# Fitting a minibinder to a bacterial DUF4198 protein

Our target was a bacterial DUF4198 domain-containing protein. The site lay across its beta strands and neighbouring loops, where acidic side chains sat among aromatic and aliphatic ones.

Here is the target: MKARLLAALLGAFVAASAHAHHSFAMFDSENQIRLVGKVVEYTWQNPHVYIELEARDPRDPKGKPQYWSIECANPGILNRLGWKFNMIKKNDQITIVVAPLRTKEPGALLKQIKLPDGRVFGNGGPAGPPNISIEDGKKLTGAKL

And here is the starting design, a helical minibinder of 63 residues: DIEAEIEGMSPAMRRPMRRLANAETPEQLERLAAAAGPADLSPEEREEFMRRFRERRERLLAQ

Computed backbone of the complex, before any changes:
């Protein structure tokens, strides 16, 4: 086997791995943001629960509120974390910590939610934990459990 | 009130219409068109969405 053929195969493998990483890592879990906004829709379905939220992008403080599509875990995972199908209603004011889309479009993966009554819930599963405080948006130091 | 108008539409139209409402520049609208749209629109719903899409594009390009 010629060295050029082997290098081409290795190059293709690395490129495919990089594309797969981008596809699975479309949410920026390192640069999480805190959204405060009004719920416009709460959809309890498989394979994912979704929250549609009207909120300003904190990274564009002069921008207008946008509609955000917030991806949550599936109902089974969320039930085990204490979520209920009816715990969020249209017009609820909520605070969330999310991993935003790397494309900067208004979509994100939920890390943590605070309901109007002050209760706080996680998303669980492969979402991973928050790295900023839901109370004030400051970076969390140390491990979170 | 745009959320009230969207709420009066069929359930399948609501998320596409919210994505359309987010677009404030021709570039944002173009990115929306390039993204895979929701698969669940009826022919009637798709026609209505495309009509509103074209109207928004015209307004944004006229700015």
């Amino acid at each position: 086997m010629k060295a050029r053929l082997l290098a081409a195969l290795l190059g293709a493998f690395v490129a495919a791995s990089a594309h797969a990483h981008h596809s699975f890592a479309m949410f920026d879990s390192e640069n999480q943001i805190r959204l405060v906004g009004k719920v416009v829709e709460y959809t309890w379905q498989n394979p994912h629960v979704y929250i549609e939220l009207e909120a300003r992008d904190p990274r564009d403080p002069k921008g207008k509120p946008q509609y955000w599509s917030i991806e949550c875990a599936n109902p089974g995972i969320l039930n085990r974390l204490g979520w209920k199908f009816n715990m969020i209603k249209k017009n609820d004011q909520i605070t969330i910590v999310v991993a935003p889309l790397r494309t900067k479009e208004p979509g994100a993966l939920l890390k943590q939610i605070k309901l109007p009554d002050g209760r706080v819930f996680g998303n669980g599963g492969p979402a991973g934990p928050p790295n900023i405080s839901i109370e004030d948006g400051k970076k969390l130091t140390g491990a979170k459990l | 009130d745009i959320e009230a108008e969207i709420e009066g539409m069929s359930p399948a139209m609501r998320r596409p219409m919210r994505r359309l409402a987010n677009a404030e520049t021709p570039e944002q609208l173009e990115r929306l068109a390039a993204a895979a749209g929701p698969a669940d629109l009826s022919p009637e719903e798709r026609e209505e969405f495309m009509r509103r899409f074209r109207e928004r594009r015209e307004r944004l390009l006229a700015q």

Nothing was measured in the laboratory; every structure and every effect on binding was predicted by computation. A script chose the edits and applied them to the best design so far, which I will call the parent.

## The first two helices against the strands

We began with R18Y, which ranked far lower than the starting design. Binder Arg18, in helix 2, had rested against target Val40 and Tyr67 and formed a salt bridge with Glu41, although it lay near the target's positive Lys90. Tyrosine could not supply that charge pairing, and the variant had no reliable placement.

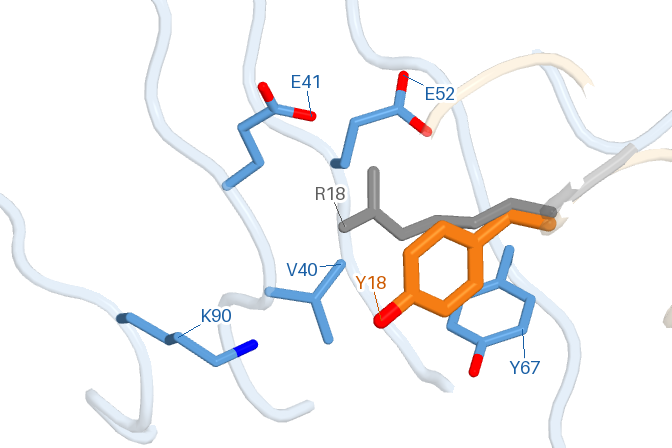
R18Y overlaid on the parent's pose, with the old side chain gray, the new one orange, and target residues including Val40, Glu41 and Tyr67 blue. Here and below, any dashes link polar atoms that lie close in one sampled model; the text counts only contacts that most of the models share.

I2V+E3M also brought a large predicted loss. In helix 1, binder Ile2 had only grazed target Tyr67, while binder Glu3 touched target Val40, hydrogen-bonded to Tyr67 and paired with Lys90. Methionine cannot reproduce those polar interactions, but the pose was uncertain and neither edit was tested alone.

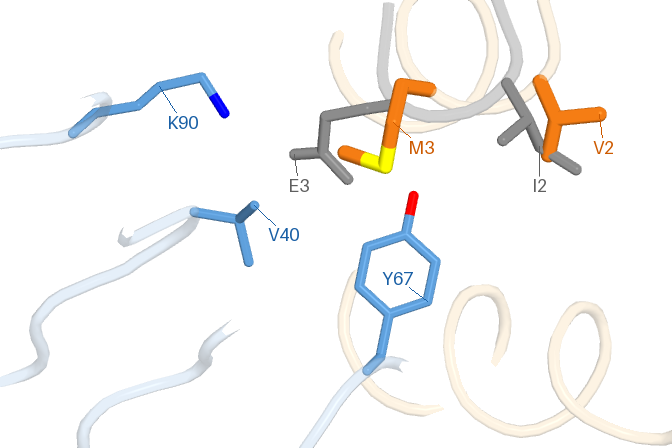
I2V+E3M on the parent's pose, near target Val40, Tyr67 and Lys90.

With N22D, predicted affinity decreased sharply. Binder Asn22, in helix 2, had leaned on target Tyr67 and hydrogen-bonded to its backbone. Aspartate has nearly the same shape, so the failure to dock convincingly may reflect its negative charge or its lack of a hydrogen-bond donor.

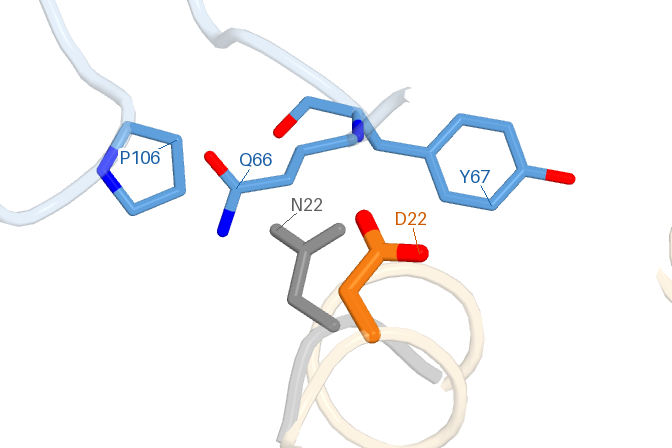
N22D on the parent's pose, near target Gln66, Tyr67 and Pro106.

R18E was far inferior by the score. It put an acid where the binder's arginine had paired with target Glu41, and no dependable pose emerged. Taken with the tyrosine result, this suggested a need for positive charge there.

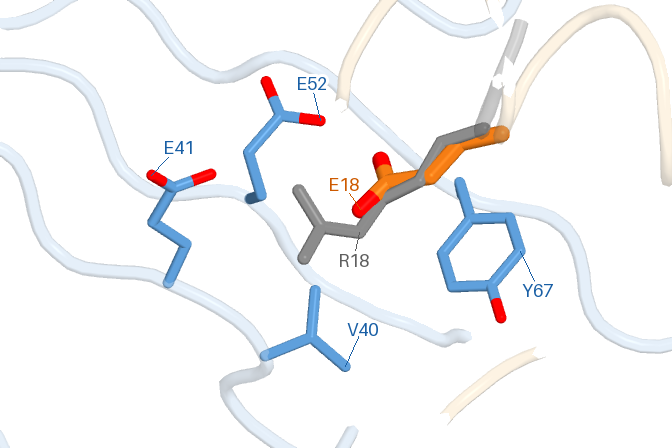
R18E on the parent's pose, near target Val40, Glu41, Glu52 and Tyr67.

Next came R19F, which ranked much lower. Binder Arg19, in helix 2, had formed a salt bridge with target Glu52. The variant could not be placed with confidence, perhaps because the neutral ring gave up that bridge without compensation in this parent.

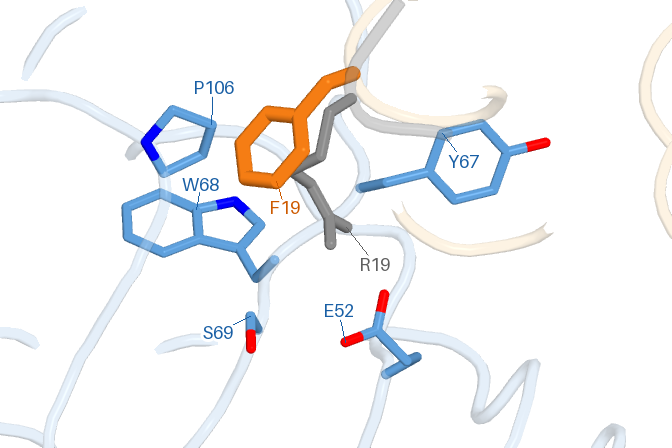
R19F on the parent's pose, near target Glu52, Tyr67, Ser69 and Pro106.

E7D+A21G gave a predicted loss. Binder Glu7, in helix 1, had bridged to target Lys90, and binder Ala21, in helix 2, had touched target Tyr67. Aspartate shortens the reach, while glycine removes a methyl group and loosens helices; either could have caused the doubtful pose that followed.

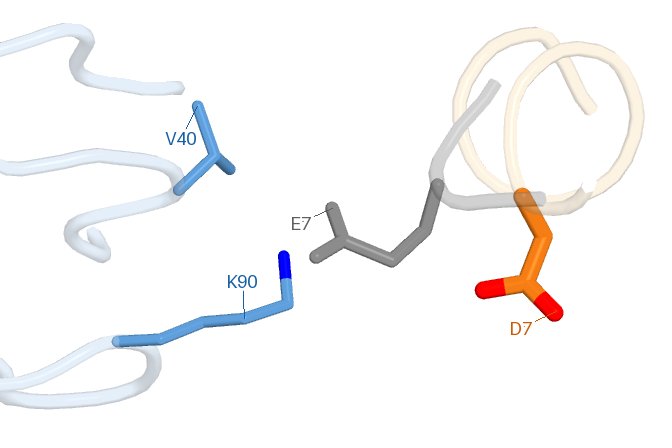
E7D on the parent's pose, near target Val40 and Lys90.

P16A ranked higher and replaced the starting design as parent. Neither residue at this helix 2 position contacted the target steadily, yet the binder shifted. Its Ile2 settled against target Tyr67, its Pro11 met target Thr43, and its Arg14 paired with target Glu41. Meanwhile, binder Glu3 lost its polar links to target Tyr67 and Lys90, and binder Glu7 stopped packing against that lysine. Removing proline may have let the helix take a more suitable shape.

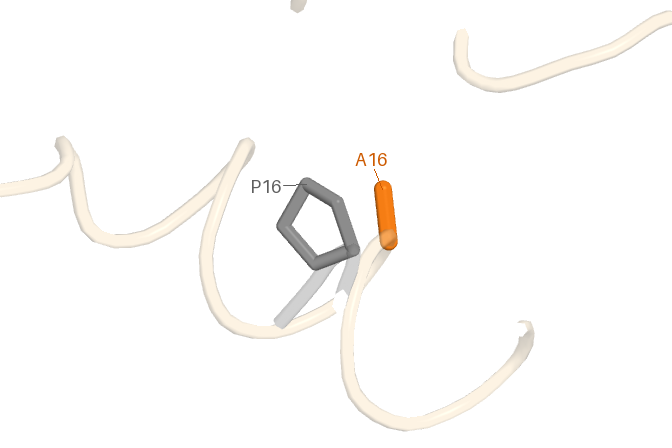
P16A, with no target residue near enough to draw.

On that parent, N22E greatly decreased predicted affinity. Binder Asn22 had lain against target Gln66 and Tyr67, still bonded to the latter's backbone; glutamate left no credible pose. Both acids had now fared badly, pointing to a preference for the neutral amide.

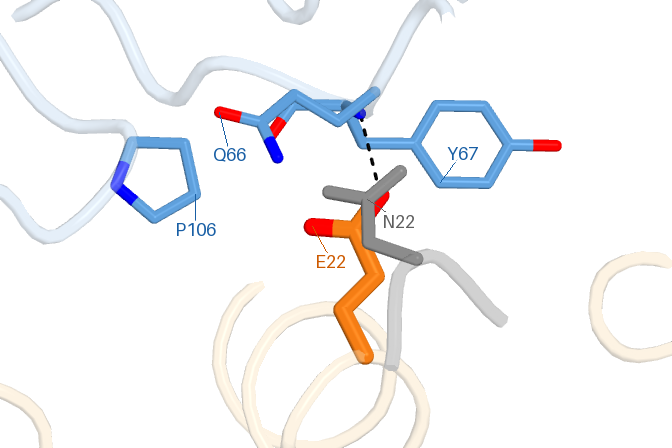
N22E beside target Gln66, Tyr67 and Pro106.

R18K+R19T ranked far below the parent. Binder Arg18 had bridged target Glu41 and Glu52. Binder Arg19 had also paired with target Glu52, touched Ser69 and hydrogen-bonded to the Tyr67 backbone. Lysine kept the charge without arginine's broad, forked end, and threonine was short and neutral. Either edit could explain why the docking became uncertain.

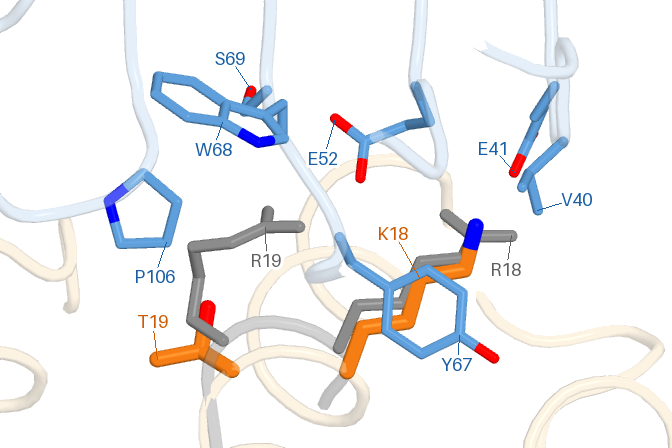
R18K+R19T on the parent's pose, near target Glu41, Glu52, Tyr67 and Ser69.

## Helices 2 and 3 and the loop beyond

R19F+G37N produced a large predicted gain, and both edits were carried forward. Binder Phe19 gave up arginine's polar bonds and nestled against target Ser69, Glu105, Pro106 and Gly107, where proline and backbone surfaces could suit a flat ring. In the binder's loop, Asn37 just brushed target Tyr50, whereas glycine had made no lasting contact. Binder Arg15, Ala21 and Asn22 gained contacts with target Ser69, Tyr67 and Pro106, respectively.

Recall that R19F alone had ranked much lower. The shifted pose after P16A, the accompanying G37N, or both may have made the difference; no variant separated these possibilities.

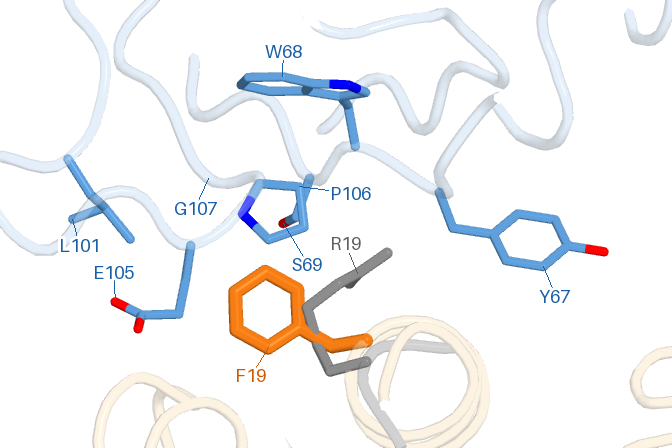
R19F beside target Ser69, Glu105, Pro106 and Gly107.

R15E+F19Y was greatly inferior by the score. Binder Arg15, in helix 2, had stretched over target Tyr50, Glu52 and Ser69. Glutamate might have repelled Glu52, or the hydroxyl added to binder Phe19 might have fitted poorly against the target loop. Without a trustworthy pose, we could not tell.

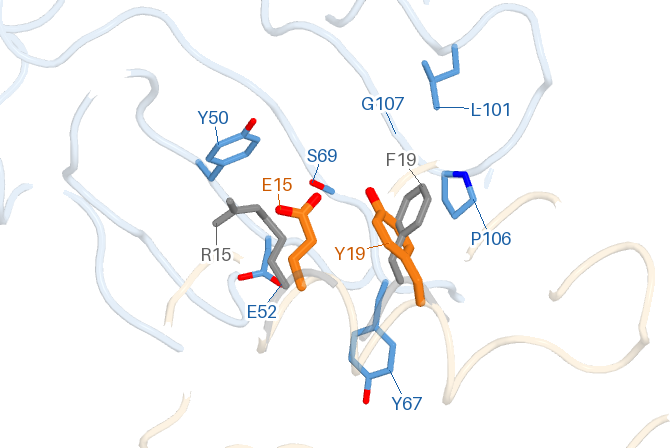
R15E+F19Y on the parent's pose, near target Tyr50, Glu52, Ser69 and Pro106.

Predicted affinity decreased steeply with R31Y. Binder Arg31, in helix 3, had lain along target Glu105 and formed a salt bridge with it. The tyrosine variant found no convincing placement, consistent with that charge pair helping to anchor the helix.

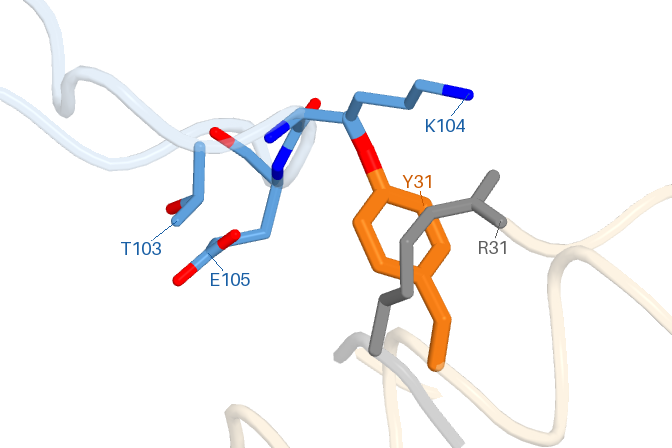
R31Y beside target Thr103, Lys104 and Glu105.

R15N ranked far lower too. The pose was again unresolved, but this time binder Arg15 alone had changed. Short, neutral asparagine probably could neither span target Tyr50, Glu52 and Ser69 nor complement the acid among them.

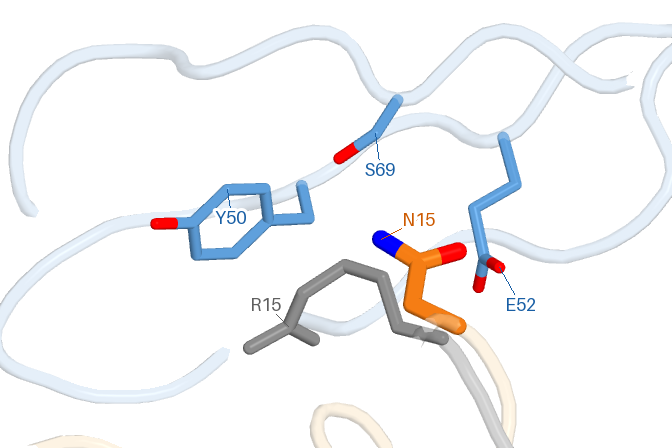
R15N on the parent's pose, near target Tyr50, Glu52 and Ser69.

D40N ranked about level with the parent and was not kept. Binder Asp40, in the loop, had only skimmed target Pro47 and Tyr50, and asparagine held no steady contact. The pose moved, separating binder Arg15 from target Ser69 and binder Phe19 from target Glu105, and breaking binder Arg18's bridge to target Glu52. Those particular contacts appeared dispensable.

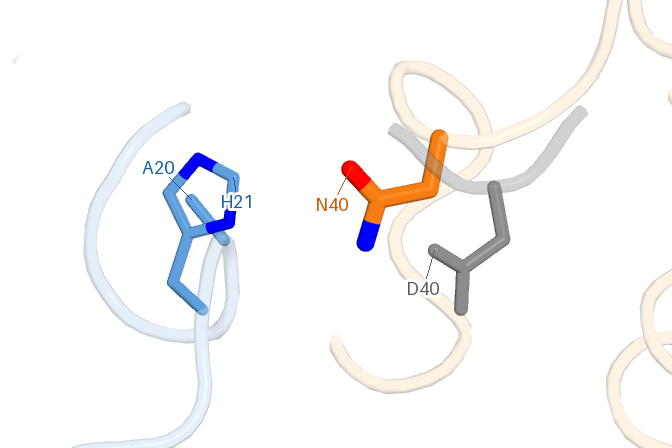
D40N, with the parent overlaid on the new pose, near target Ala20 and His21.

A large predicted loss followed R15P+N22V. The edits removed both the arginine lying across target Tyr50, Glu52 and Ser69 and the amide bonded to the backbone of target Tyr67, leaving the placement in doubt. Proline may also have distorted helix 2, though the effects could not be separated.

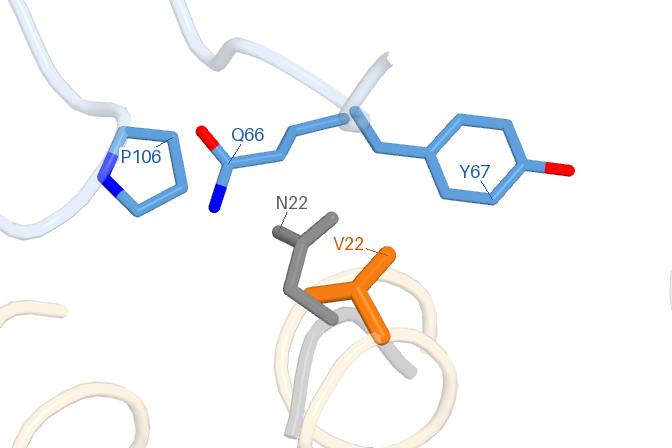
N22V on the parent's pose, near target Gln66, Tyr67 and Pro106.

P38L was superior by the score and became the parent. Neither proline nor leucine at this loop position touched the target consistently, but neighbouring binder Asn37 gained a hydrogen bond to target Tyr50. Binder Arg15 and Phe19 left target Ser69, and binder Arg18 lost its bridge to target Glu52. Releasing proline's backbone constraint may have let the loop orient Asn37 more favorably.

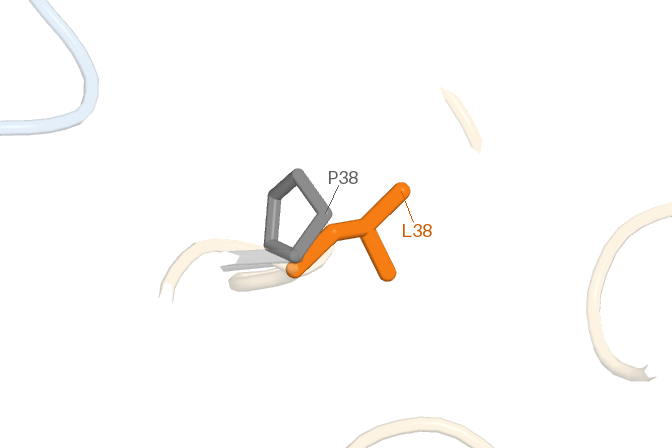
P38L, with no target residue within drawing distance.

## Helix 3 beside target Glu105

A35M left predicted affinity essentially unchanged, so the parent stayed. Binder Ala35 had touched target Glu105; methionine also reached target Leu101 and Thr103, while binder Phe19 lost contact with target Gly107. The extra packing may simply have offset that loss.

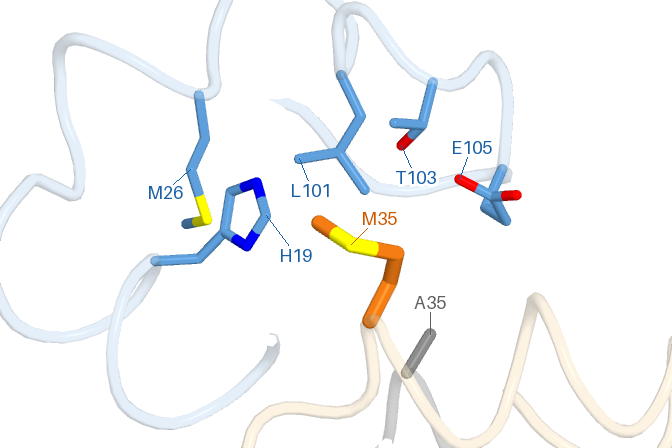
A35M beside target Leu101, Thr103 and Glu105.

R31F+A35S ranked much lower. Binder Phe31 lay against target Thr103 and Glu105 without arginine's salt bridge, while binder Ser35 kept alanine's contact with Glu105 and added a hydrogen bond. The pose shifted, and binder Phe19, Leu32 and Asn37 lost their links to target Gly107, Pro106 and Tyr50, respectively. The earlier R31Y result made the missing charge a likely cause, though serine may have contributed.

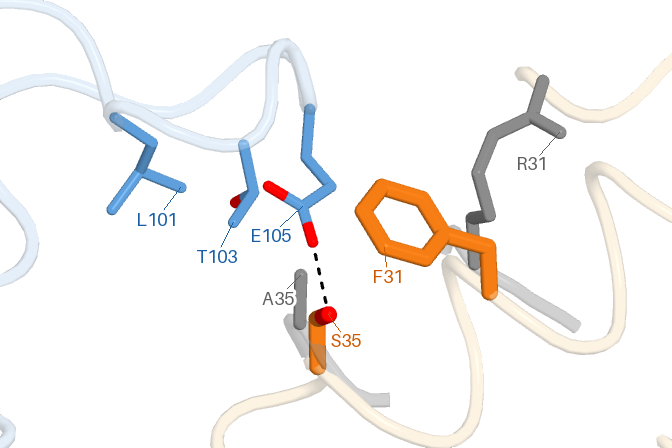
R31F+A35S beside target Leu101, Thr103 and Glu105.

With A35I, predicted affinity decreased. Isoleucine touched target Thr103 as well as Glu105, but binder Phe19 came away from target Gly107 and binder Leu32 from target Pro106. Since flexible methionine had been tolerated, the trouble was plausibly branching close to the backbone rather than size alone.

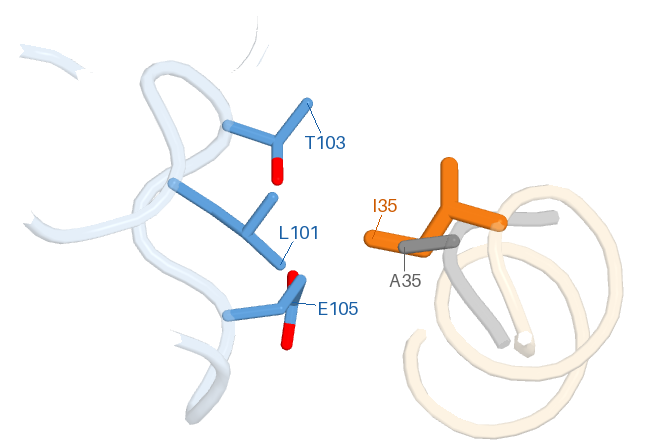
A35I beside target Leu101, Thr103 and Glu105.

## The interface as a whole

The best design carried P16A+R19F+G37N+P38L. It ranked far higher than the start, and its interface was predicted with confidence.

Its sequence was: DIEAEIEGMSPAMRRAMRFLANAETPEQLERLAAAANLADLSPEEREEFMRRFRERRERLLAQ

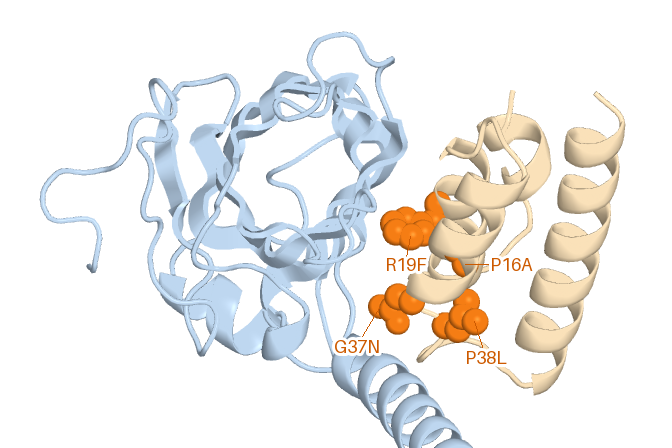
The final complex, with the target pale blue, the binder pale orange, and side chains that differ from the start as orange spheres.

So what did this target want from a binder? The predictions favored long, positive side chains facing its acids: binder Arg15 over target Tyr50 and Glu52, binder Arg18 paired with target Glu41, and binder Arg31 paired with target Glu105. They also favored a neutral amide at binder position 22, hydrogen-bonded to the backbone of target Tyr67.

Other preferences came with a context. In the best model, binder Phe19 covered the target loop around Pro106 and binder Asn37 bonded to target Tyr50, but they arrived together, after P16A. Replacing the prolines at binder positions 16 and 38 brought predicted gains without steady target contact at either position.

The predictions argued against acids at binder positions 18 and 22, against aromatic rings in place of Arg18 or Arg31, and against shortening Arg15. At binder position 35, alanine was enough: larger side chains touched more of the target but displaced other contacts, with no predicted gain.